# Fitting a minibinder to a Crp/Fnr family regulator

The binder in this tutorial covers a mostly helical surface, edged by a few loop residues, on a Crp/Fnr family transcriptional regulator from Pseudomonadota. It is a 72-residue minibinder with three helices.

Target sequence: MGHGMSEQKAPSQNTVRAICALGLVKGVPPEVAAHVASLARVDVLPGGAGVFTQGAVAQRAYAVLVGAVRIRQIGSDGAQALMRMIAPGEMFGTVALFTEGYYPADAETAMPSHIASWSKADFMALTMHSPQIAINIIGMVGQRLANVQNRLREMATQSAEQRIAHALLMLVEQSGAVQAGACEICIPLRRRDVAELAGTTLYTASRQLAAWEKVGLLARSRQMLVVRDANKLRRIAQGGLL

Starting binder: SKKKTPSDILIEMMRLVGKIVNDGSSLTDEELEEALESMEKLVKKLKKMLSGEPVNTDPFDSFLKNIETFVS

All structures here are predictions, and every verdict on binding is computed from them rather than measured. Each candidate is made from the template, the best design so far, and compared with it. Mutations always belong to the binder.

## 1. Val17Tyr/Asn56Asp

Does Val17Tyr/Asn56Asp improve predicted binding, or is it a liability?

Result: Neither; it is predicted to be neutral.

In helix 1, Val17 rests against the target's Val141, and the larger tyrosine also reaches Val95 and Leu145. Loop residue 56 only grazes the target in either form. The binder's Phe70 loses the target's Val148, possibly offsetting the gain. The starting design remains the template.

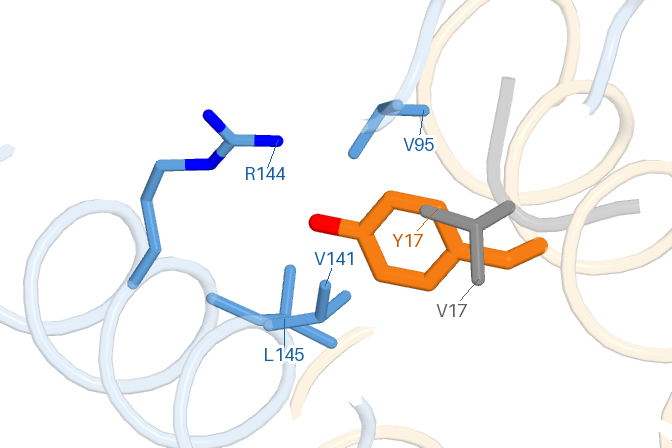
Val17Tyr, with the old side chain in gray, the new one in orange and target residues Val95, Val141, Arg144 and Leu145 in blue. Dashes in these pictures mark polar contacts in a single prediction; the discussion ignores those that don't recur across predictions.

## 2. Glu53Ile/Pro59Phe/Phe70Ile

Is Glu53Ile/Pro59Phe/Phe70Ile favourable or unfavourable for modelled binding?

Result: Strongly unfavourable in the prediction.

In the template, loop residue Glu53 touches the target's Pro131, while Pro59 and Phe70 in helix 3 meet its Ile135 and Val148. The candidate cannot be placed reliably on the target, so there are no new contacts to explain the loss. All three mutations are discarded.

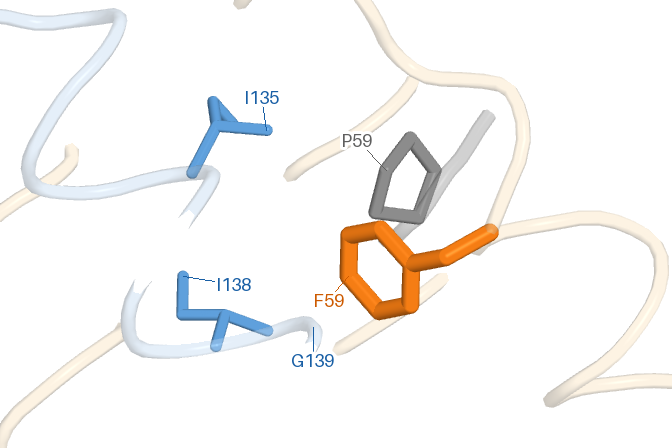
Pro59Phe beside target residues Ile135, Ile138 and Gly139.

## 3. Leu10Phe

Is Leu10Phe tolerated without loss of predicted affinity?

Result: Yes, and predicted affinity even improves greatly.

Leu10, in helix 1, sits among the target's Phe98, Thr127, Ala134 and Ile138. Phenylalanine keeps these neighbours and adds Ile137, suggesting that its ring fills this largely nonpolar pocket more completely. The binder's Asn56 gains a backbone hydrogen bond to the target's Gln132, although Ser7 loses its bond to the target's Thr127. This candidate becomes the template.

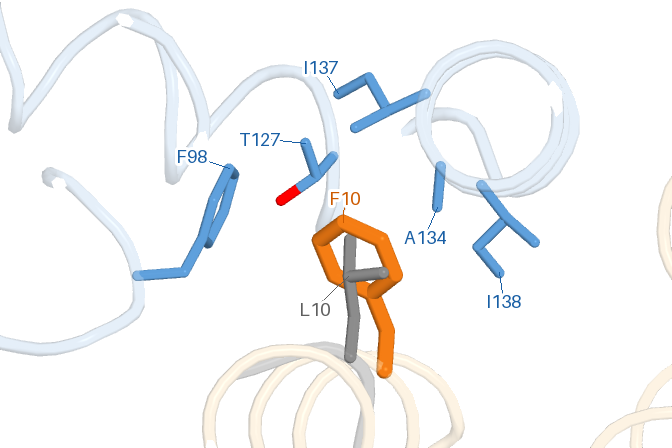
Leu10Phe among target residues Phe98, Thr127, Ala134, Ile137 and Ile138.

## 4. Val43Ala/Pro59Gly

Is the binder expected to bind worse than the template after Val43Ala/Pro59Gly?

Result: No, it is predicted to bind better.

Position 43, in helix 2, has no lasting target contact before or after. Glycine at 59 gives up most of proline's contact with the target's Ile135. Elsewhere, the binder's Val17 gains the target's Val95 and Leu145, and Ile20 also reaches Leu145 as Ile67 leaves it. Smaller residues may let the helices settle differently, but neither mutation can be credited alone. Both enter the template.

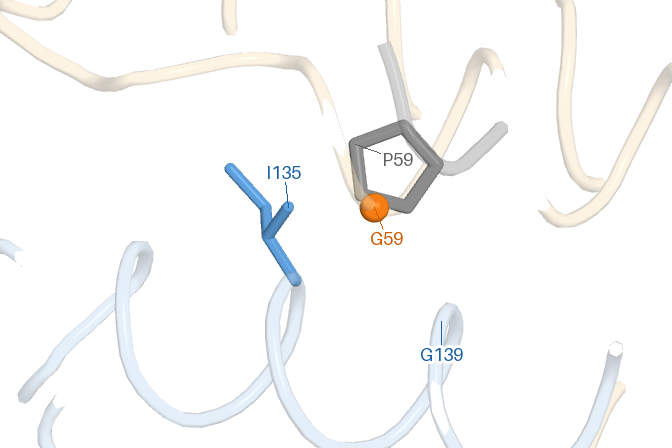
Pro59Gly near target residues Ile135 and Gly139.

## 5. Ile20Arg/Phe63Asp

A colleague expects Ile20Arg/Phe63Asp to bind more poorly than the template. Do the predictions agree?

Result: Yes, predicted binding is much weaker.

Arginine at 20, in helix 1, keeps isoleucine's contact with the target's Leu145. In helix 3, Phe63 lies across the target's Ile138, Val141, Gly142 and Leu145, whereas aspartate holds none of them, and the binder shifts position. A short, charged side chain probably suits this oily surface poorly, though the arginine may contribute. The template is unchanged.

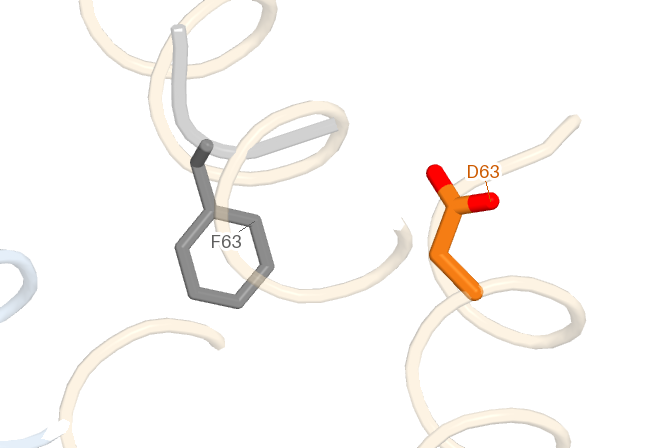
Phe63Asp, with the old binder laid onto the new pose and no target residue near enough to draw.

## 6. Arg15Leu/Phe60Ser

Does Arg15Leu/Phe60Ser help modelled binding, or is it a liability?

Result: It is predicted to be a serious liability.

Arg15, in helix 1, trades a hydrogen bond to the backbone of the target's Phe98 for a leucine contact with Thr99. Phe60, in helix 3, covers the target's Ile135 and Ile138, which serine scarcely reaches. Uncovering these hydrophobic side chains is a plausible cost, as is losing the hydrogen bond. Neither mutation is kept.

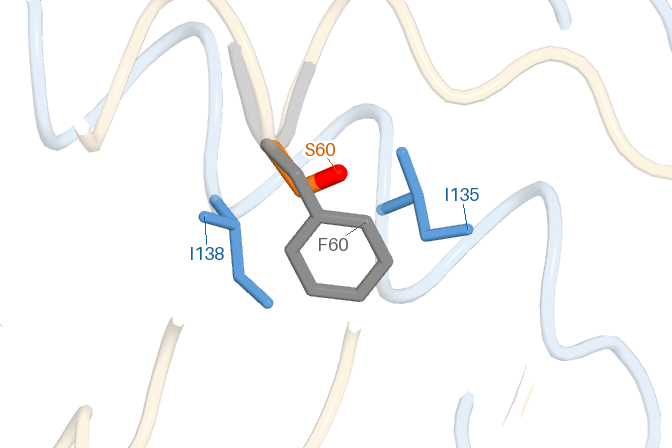
Phe60Ser facing target residues Ile135 and Ile138.

## 7. Phe60Lys/Ser72Ala

Would you call Phe60Lys/Ser72Ala favourable or unfavourable for predicted binding?

Result: Very unfavourable, as modelled.

No dependable binding arrangement emerges, so only the old contacts offer clues. The binder's terminal Ser72 merely brushes the target's Gln149, while Phe60 lies on its Ile135 and Ile138. Given the serine candidate too, losing that ring to a polar residue is the likelier cause. The template stands.

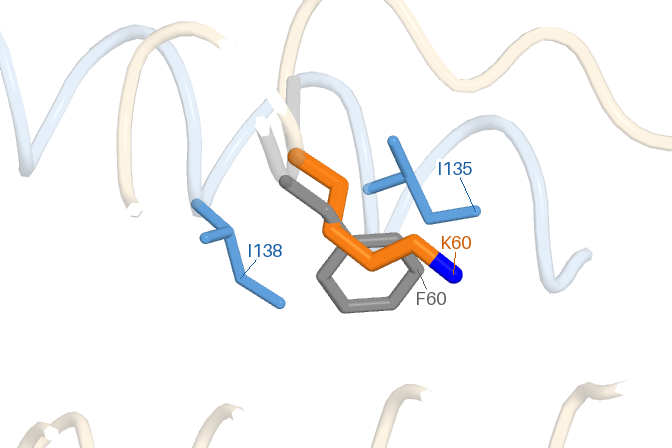
Phe60Lys by target residues Ile135 and Ile138.

## 8. Gly18Ile/Val21Glu/Asn66Gln

Is Gly18Ile/Val21Glu/Asn66Gln tolerated without loss of computed affinity?

Result: No, predicted affinity falls.

In helix 1, Ile18 firms up glycine's faint contact with the target's Val95 and Thr99, and Glu21 forms a salt bridge with Arg144, which valine simply touched. In helix 3, residue 66 moves its hydrogen bond from the target's Gly142 backbone to Gln143. Meanwhile, the binder's Asn22, Phe63 and Phe70 lose the target's Pro104, Val141 and Leu145, respectively. Those losses may outweigh the new interactions, and the candidate is dropped.

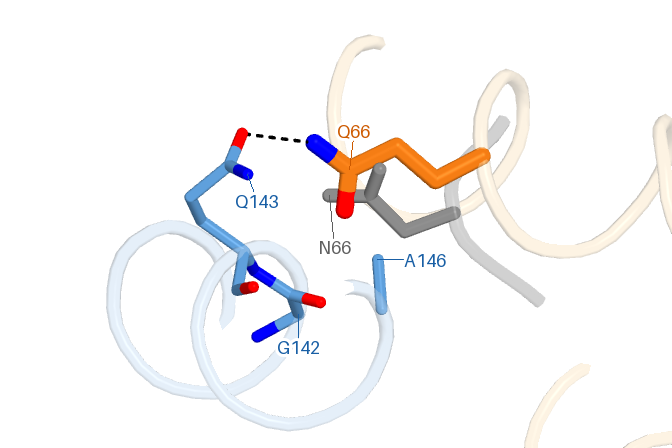
Asn66Gln with target residues Gly142, Gln143 and Ala146.

## 9. Ser7Ala/Met39Phe/Leu46Val

Does Ser7Ala/Met39Phe/Leu46Val make a worse binder than the template in the model?

Result: Yes, it is predicted to bind far worse.

Ala7, in helix 1, sits more closely against the target's Met128 than serine does. In helix 2, Phe39 adds the target's Gly142 to methionine's Leu145 contact, and Val46 engages Ile138, which leucine only skims. Yet the binder's Val17, Val55 and Phe63 lose the target's Leu145, Ile135 and Val141, respectively. Reshaping helix 2 may disturb its neighbours. Nothing is carried forward.

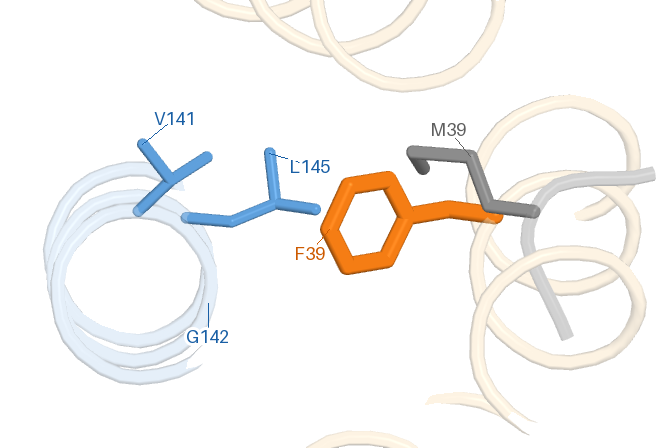
Met39Phe near target residues Val141, Gly142 and Leu145.

## 10. Phe10Val/Leu50Trp

Your colleague suspects that Phe10Val/Leu50Trp weakens binding. Does the model bear this out?

Result: Yes, the predicted loss is large.

Valine at 10 makes only glancing contact with the target's Phe98, Thr127 and Ala134, and loses Ile137 and Ile138. Trp50, in helix 2, adds the target's Ala134 to leucine's Pro131 and Ile135 contacts. An underfilled pocket would fit the earlier gain from Leu10Phe, although the bulky tryptophan may share responsibility. The template stays.

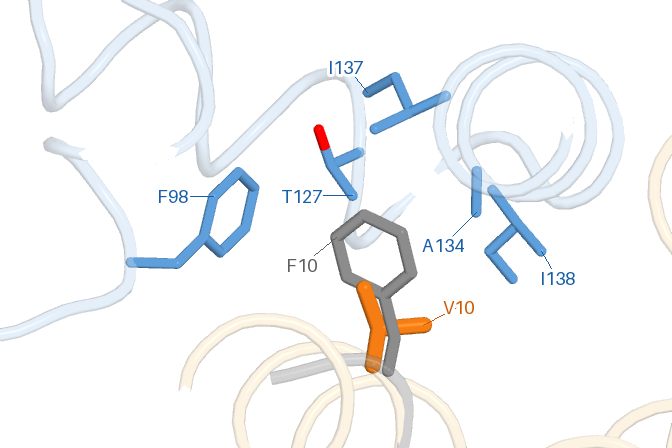
Phe10Val among target residues Phe98, Thr127, Ala134, Ile137 and Ile138.

## 11. Ser7His/Val21Leu/Asp23His

Is Ser7His/Val21Leu/Asp23His an asset or a liability for predicted binding?

Result: It improves predicted binding.

All three lie in helix 1. Where Ser7 hardly reaches the target's Met128, histidine nestles against Thr127 and Met128, hydrogen bonding to the former and to the latter's backbone. Leu21 keeps valine's contact with the target's Arg144 and adds Leu145. Asp23 has no stable partner, but His23 hydrogen bonds to the target's Glu100, which would tend to repel aspartate. Any of these could help, and together they form the new template.

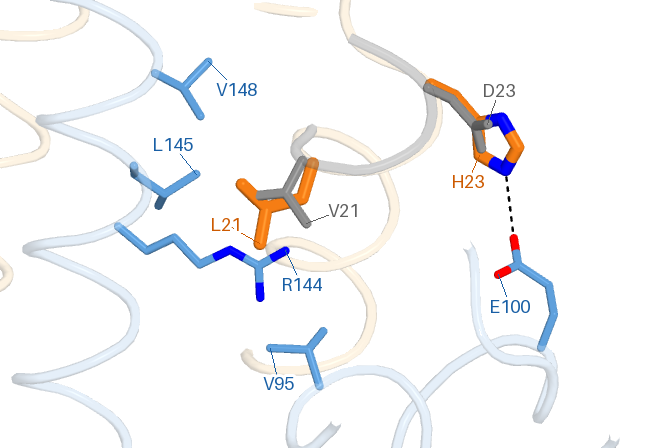
Val21Leu and Asp23His with target residues Val95, Glu100, Arg144, Leu145 and Val148.

## 12. Val17Gly

Is Val17Gly favourable or unfavourable for computed binding?

Result: Neither; it looks neutral in the prediction.

Glycine surrenders most of valine's contact with the target's Val95 and Val141, while the binder's Asp58 gains a salt bridge with the target's Lys26. That may compensate, but since the tyrosine candidate is also neutral, position 17 may simply be forgiving. The template retains valine.

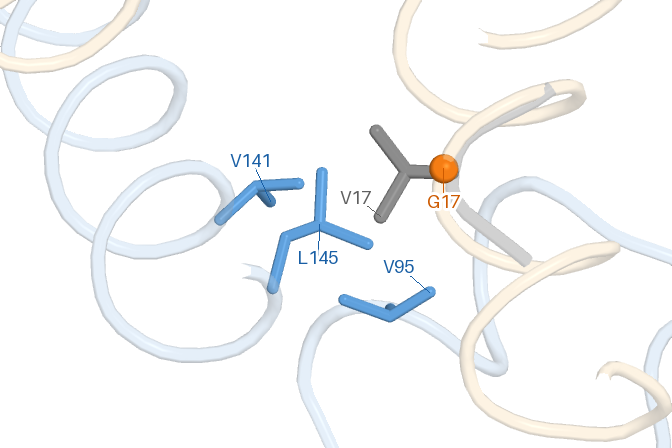
Val17Gly near target residues Val95, Val141 and Leu145.

## 13. Met14Ile/Asp29Glu/Met39Phe

Can the binder take Met14Ile/Asp29Glu/Met39Phe without losing predicted affinity?

Result: No, predicted affinity drops sharply.

In helix 1, Ile14 keeps methionine's contact with the target's Phe98 but exchanges Val141 for Val95 and Ile138. In helix 2, residue 29 has no regular target contact either way, and Phe39 leaves the target's Leu145, just brushing Ile138. The binder's Ile11 and Leu50 also lose the target's Met124 and Pro131. Met39Phe, now in two weaker candidates, is a suspect but is not isolated here. The template is unchanged.

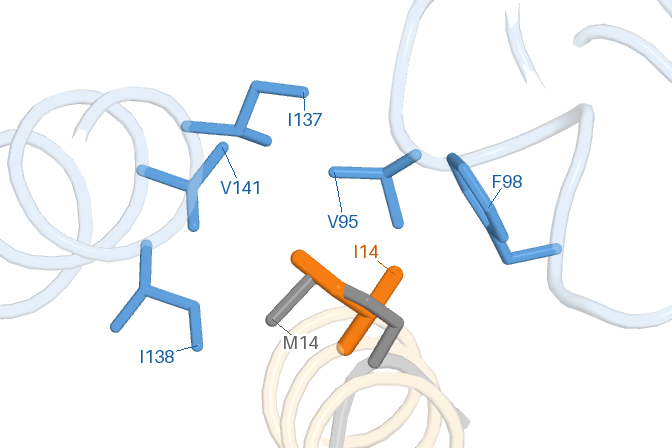
Met14Ile with target residues Val95, Phe98, Ile137, Ile138 and Val141.

## 14. Met14Ile/Glu33Gln

Is the binder predicted to be worse than the template after Met14Ile/Glu33Gln?

Result: No, modelled binding is about the same.

Here Ile14 preserves methionine's contacts with the target's Phe98 and Val141 and adds Val95, which the binder's Val17 loses. Residue 33, in helix 2, stays clear of the interface. One hydrophobic side chain seems able to replace another at 14, so Met14Ile alone is unlikely to explain the previous loss. Neither mutation is adopted.

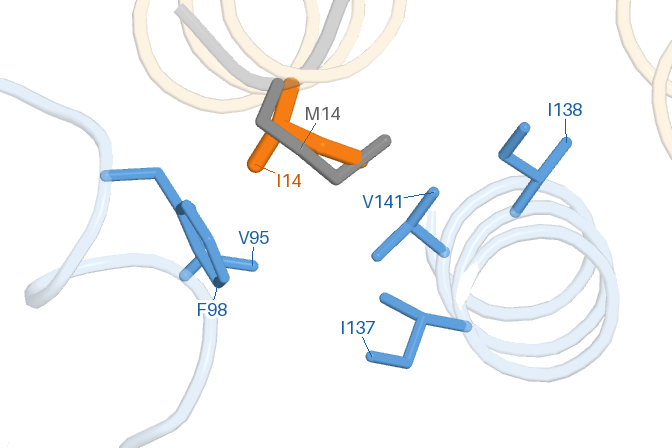
Met14Ile beside target residues Val95, Phe98, Ile137, Ile138 and Val141.

## 15. Met39Phe

A colleague thinks Met39Phe alone binds more poorly than the template. What do you expect the model to say?

Result: It sides with your colleague, predicting weaker binding.

Phenylalanine touches the target's Leu145, as methionine does. However, helix 3 loosens: its Phe63, Asn66 and Phe70 lose the target's Val141, Gly142 and Leu145, respectively. A rigid ring may fit between neighbours less easily than flexible methionine. The loss is smaller than in either combination containing Met39Phe, so the accompanying mutations may matter there. Met39 stays.

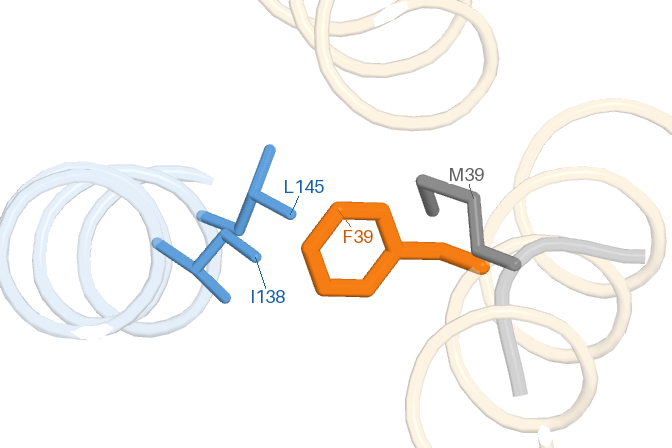
Met39Phe near target residues Ile138 and Leu145.

## 16. Val55Pro

Does Val55Pro improve modelled binding, or work against it?

Result: It is a predicted liability.

Val55, in the loop before helix 3, leans on the target's Ile135. Proline loses that contact and only skims the target's Gly27 and Gln132. The binder's Asp58 gains a salt bridge to the target's Lys26, and Asn66 a hydrogen bond to its Gly142 backbone, but these apparently do not make up for lost hydrophobic contact or a stiffer loop. Val55 stays.

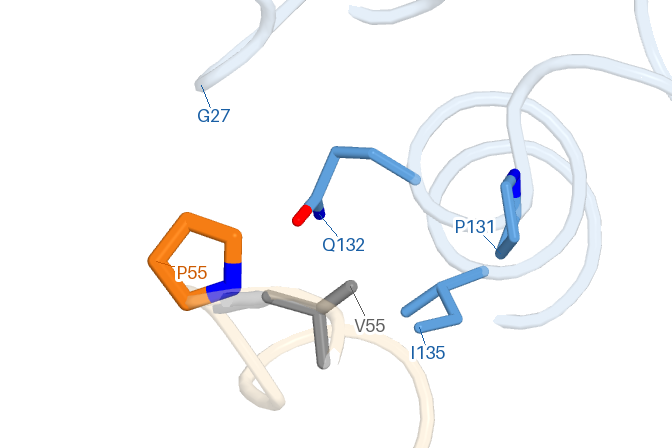
Val55Pro with target residues Gly27, Pro131, Gln132 and Ile135.

## What this target wants from a binder

The best design is candidate 11, carrying Ser7His/Leu10Phe/Val21Leu/Asp23His/Val43Ala/Pro59Gly. Its interface is confidently modelled, and it is predicted to bind far better than the starting design.

Final binder: SKKKTPHDIFIEMMRLVGKILNHGSSLTDEELEEALESMEKLAKKLKKMLSGEPVNTDGFDSFLKNIETFVS

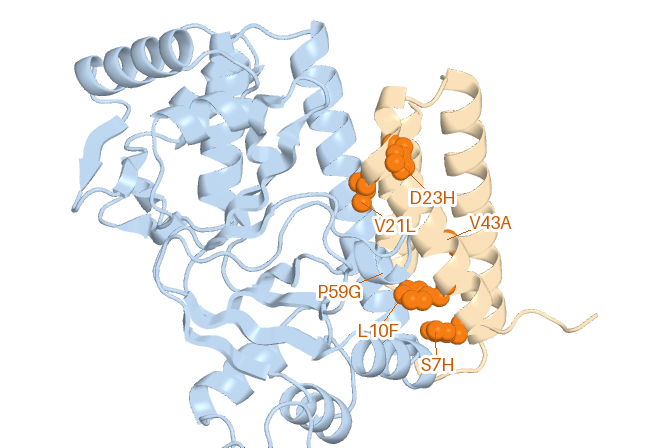
The final complex, with the target in pale blue, the binder in pale orange and side chains that differ from the start as orange spheres.

The predictions favour broad hydrophobic coverage of the target helix running from Pro131 to Gln149. The clearest preference is phenylalanine at binder position 10, between the target's Phe98, Ala134, Ile137 and Ile138. The binder's Phe60 and Phe63 appear to anchor helix 3 over the target's Ile135, Ile138 and Val141, supported by flexible Met39 on the target's Leu145 and Val55 on its Ile135.

Around this core, the models favour the binder's His7, Leu21 and His23 as a group, with the histidines supplying hydrogen bonds, and small residues at 43 and 59 as a pair. Position 14 accepts methionine or isoleucine, and 17 tolerates very different sizes.

The predictions argue against phenylalanine at 39 and proline at 55 and, from combined mutations, against a small residue at 10 or polar ones at 60 and 63. They favour keeping the hydrophobic core seated over adding a contact that unsettles it.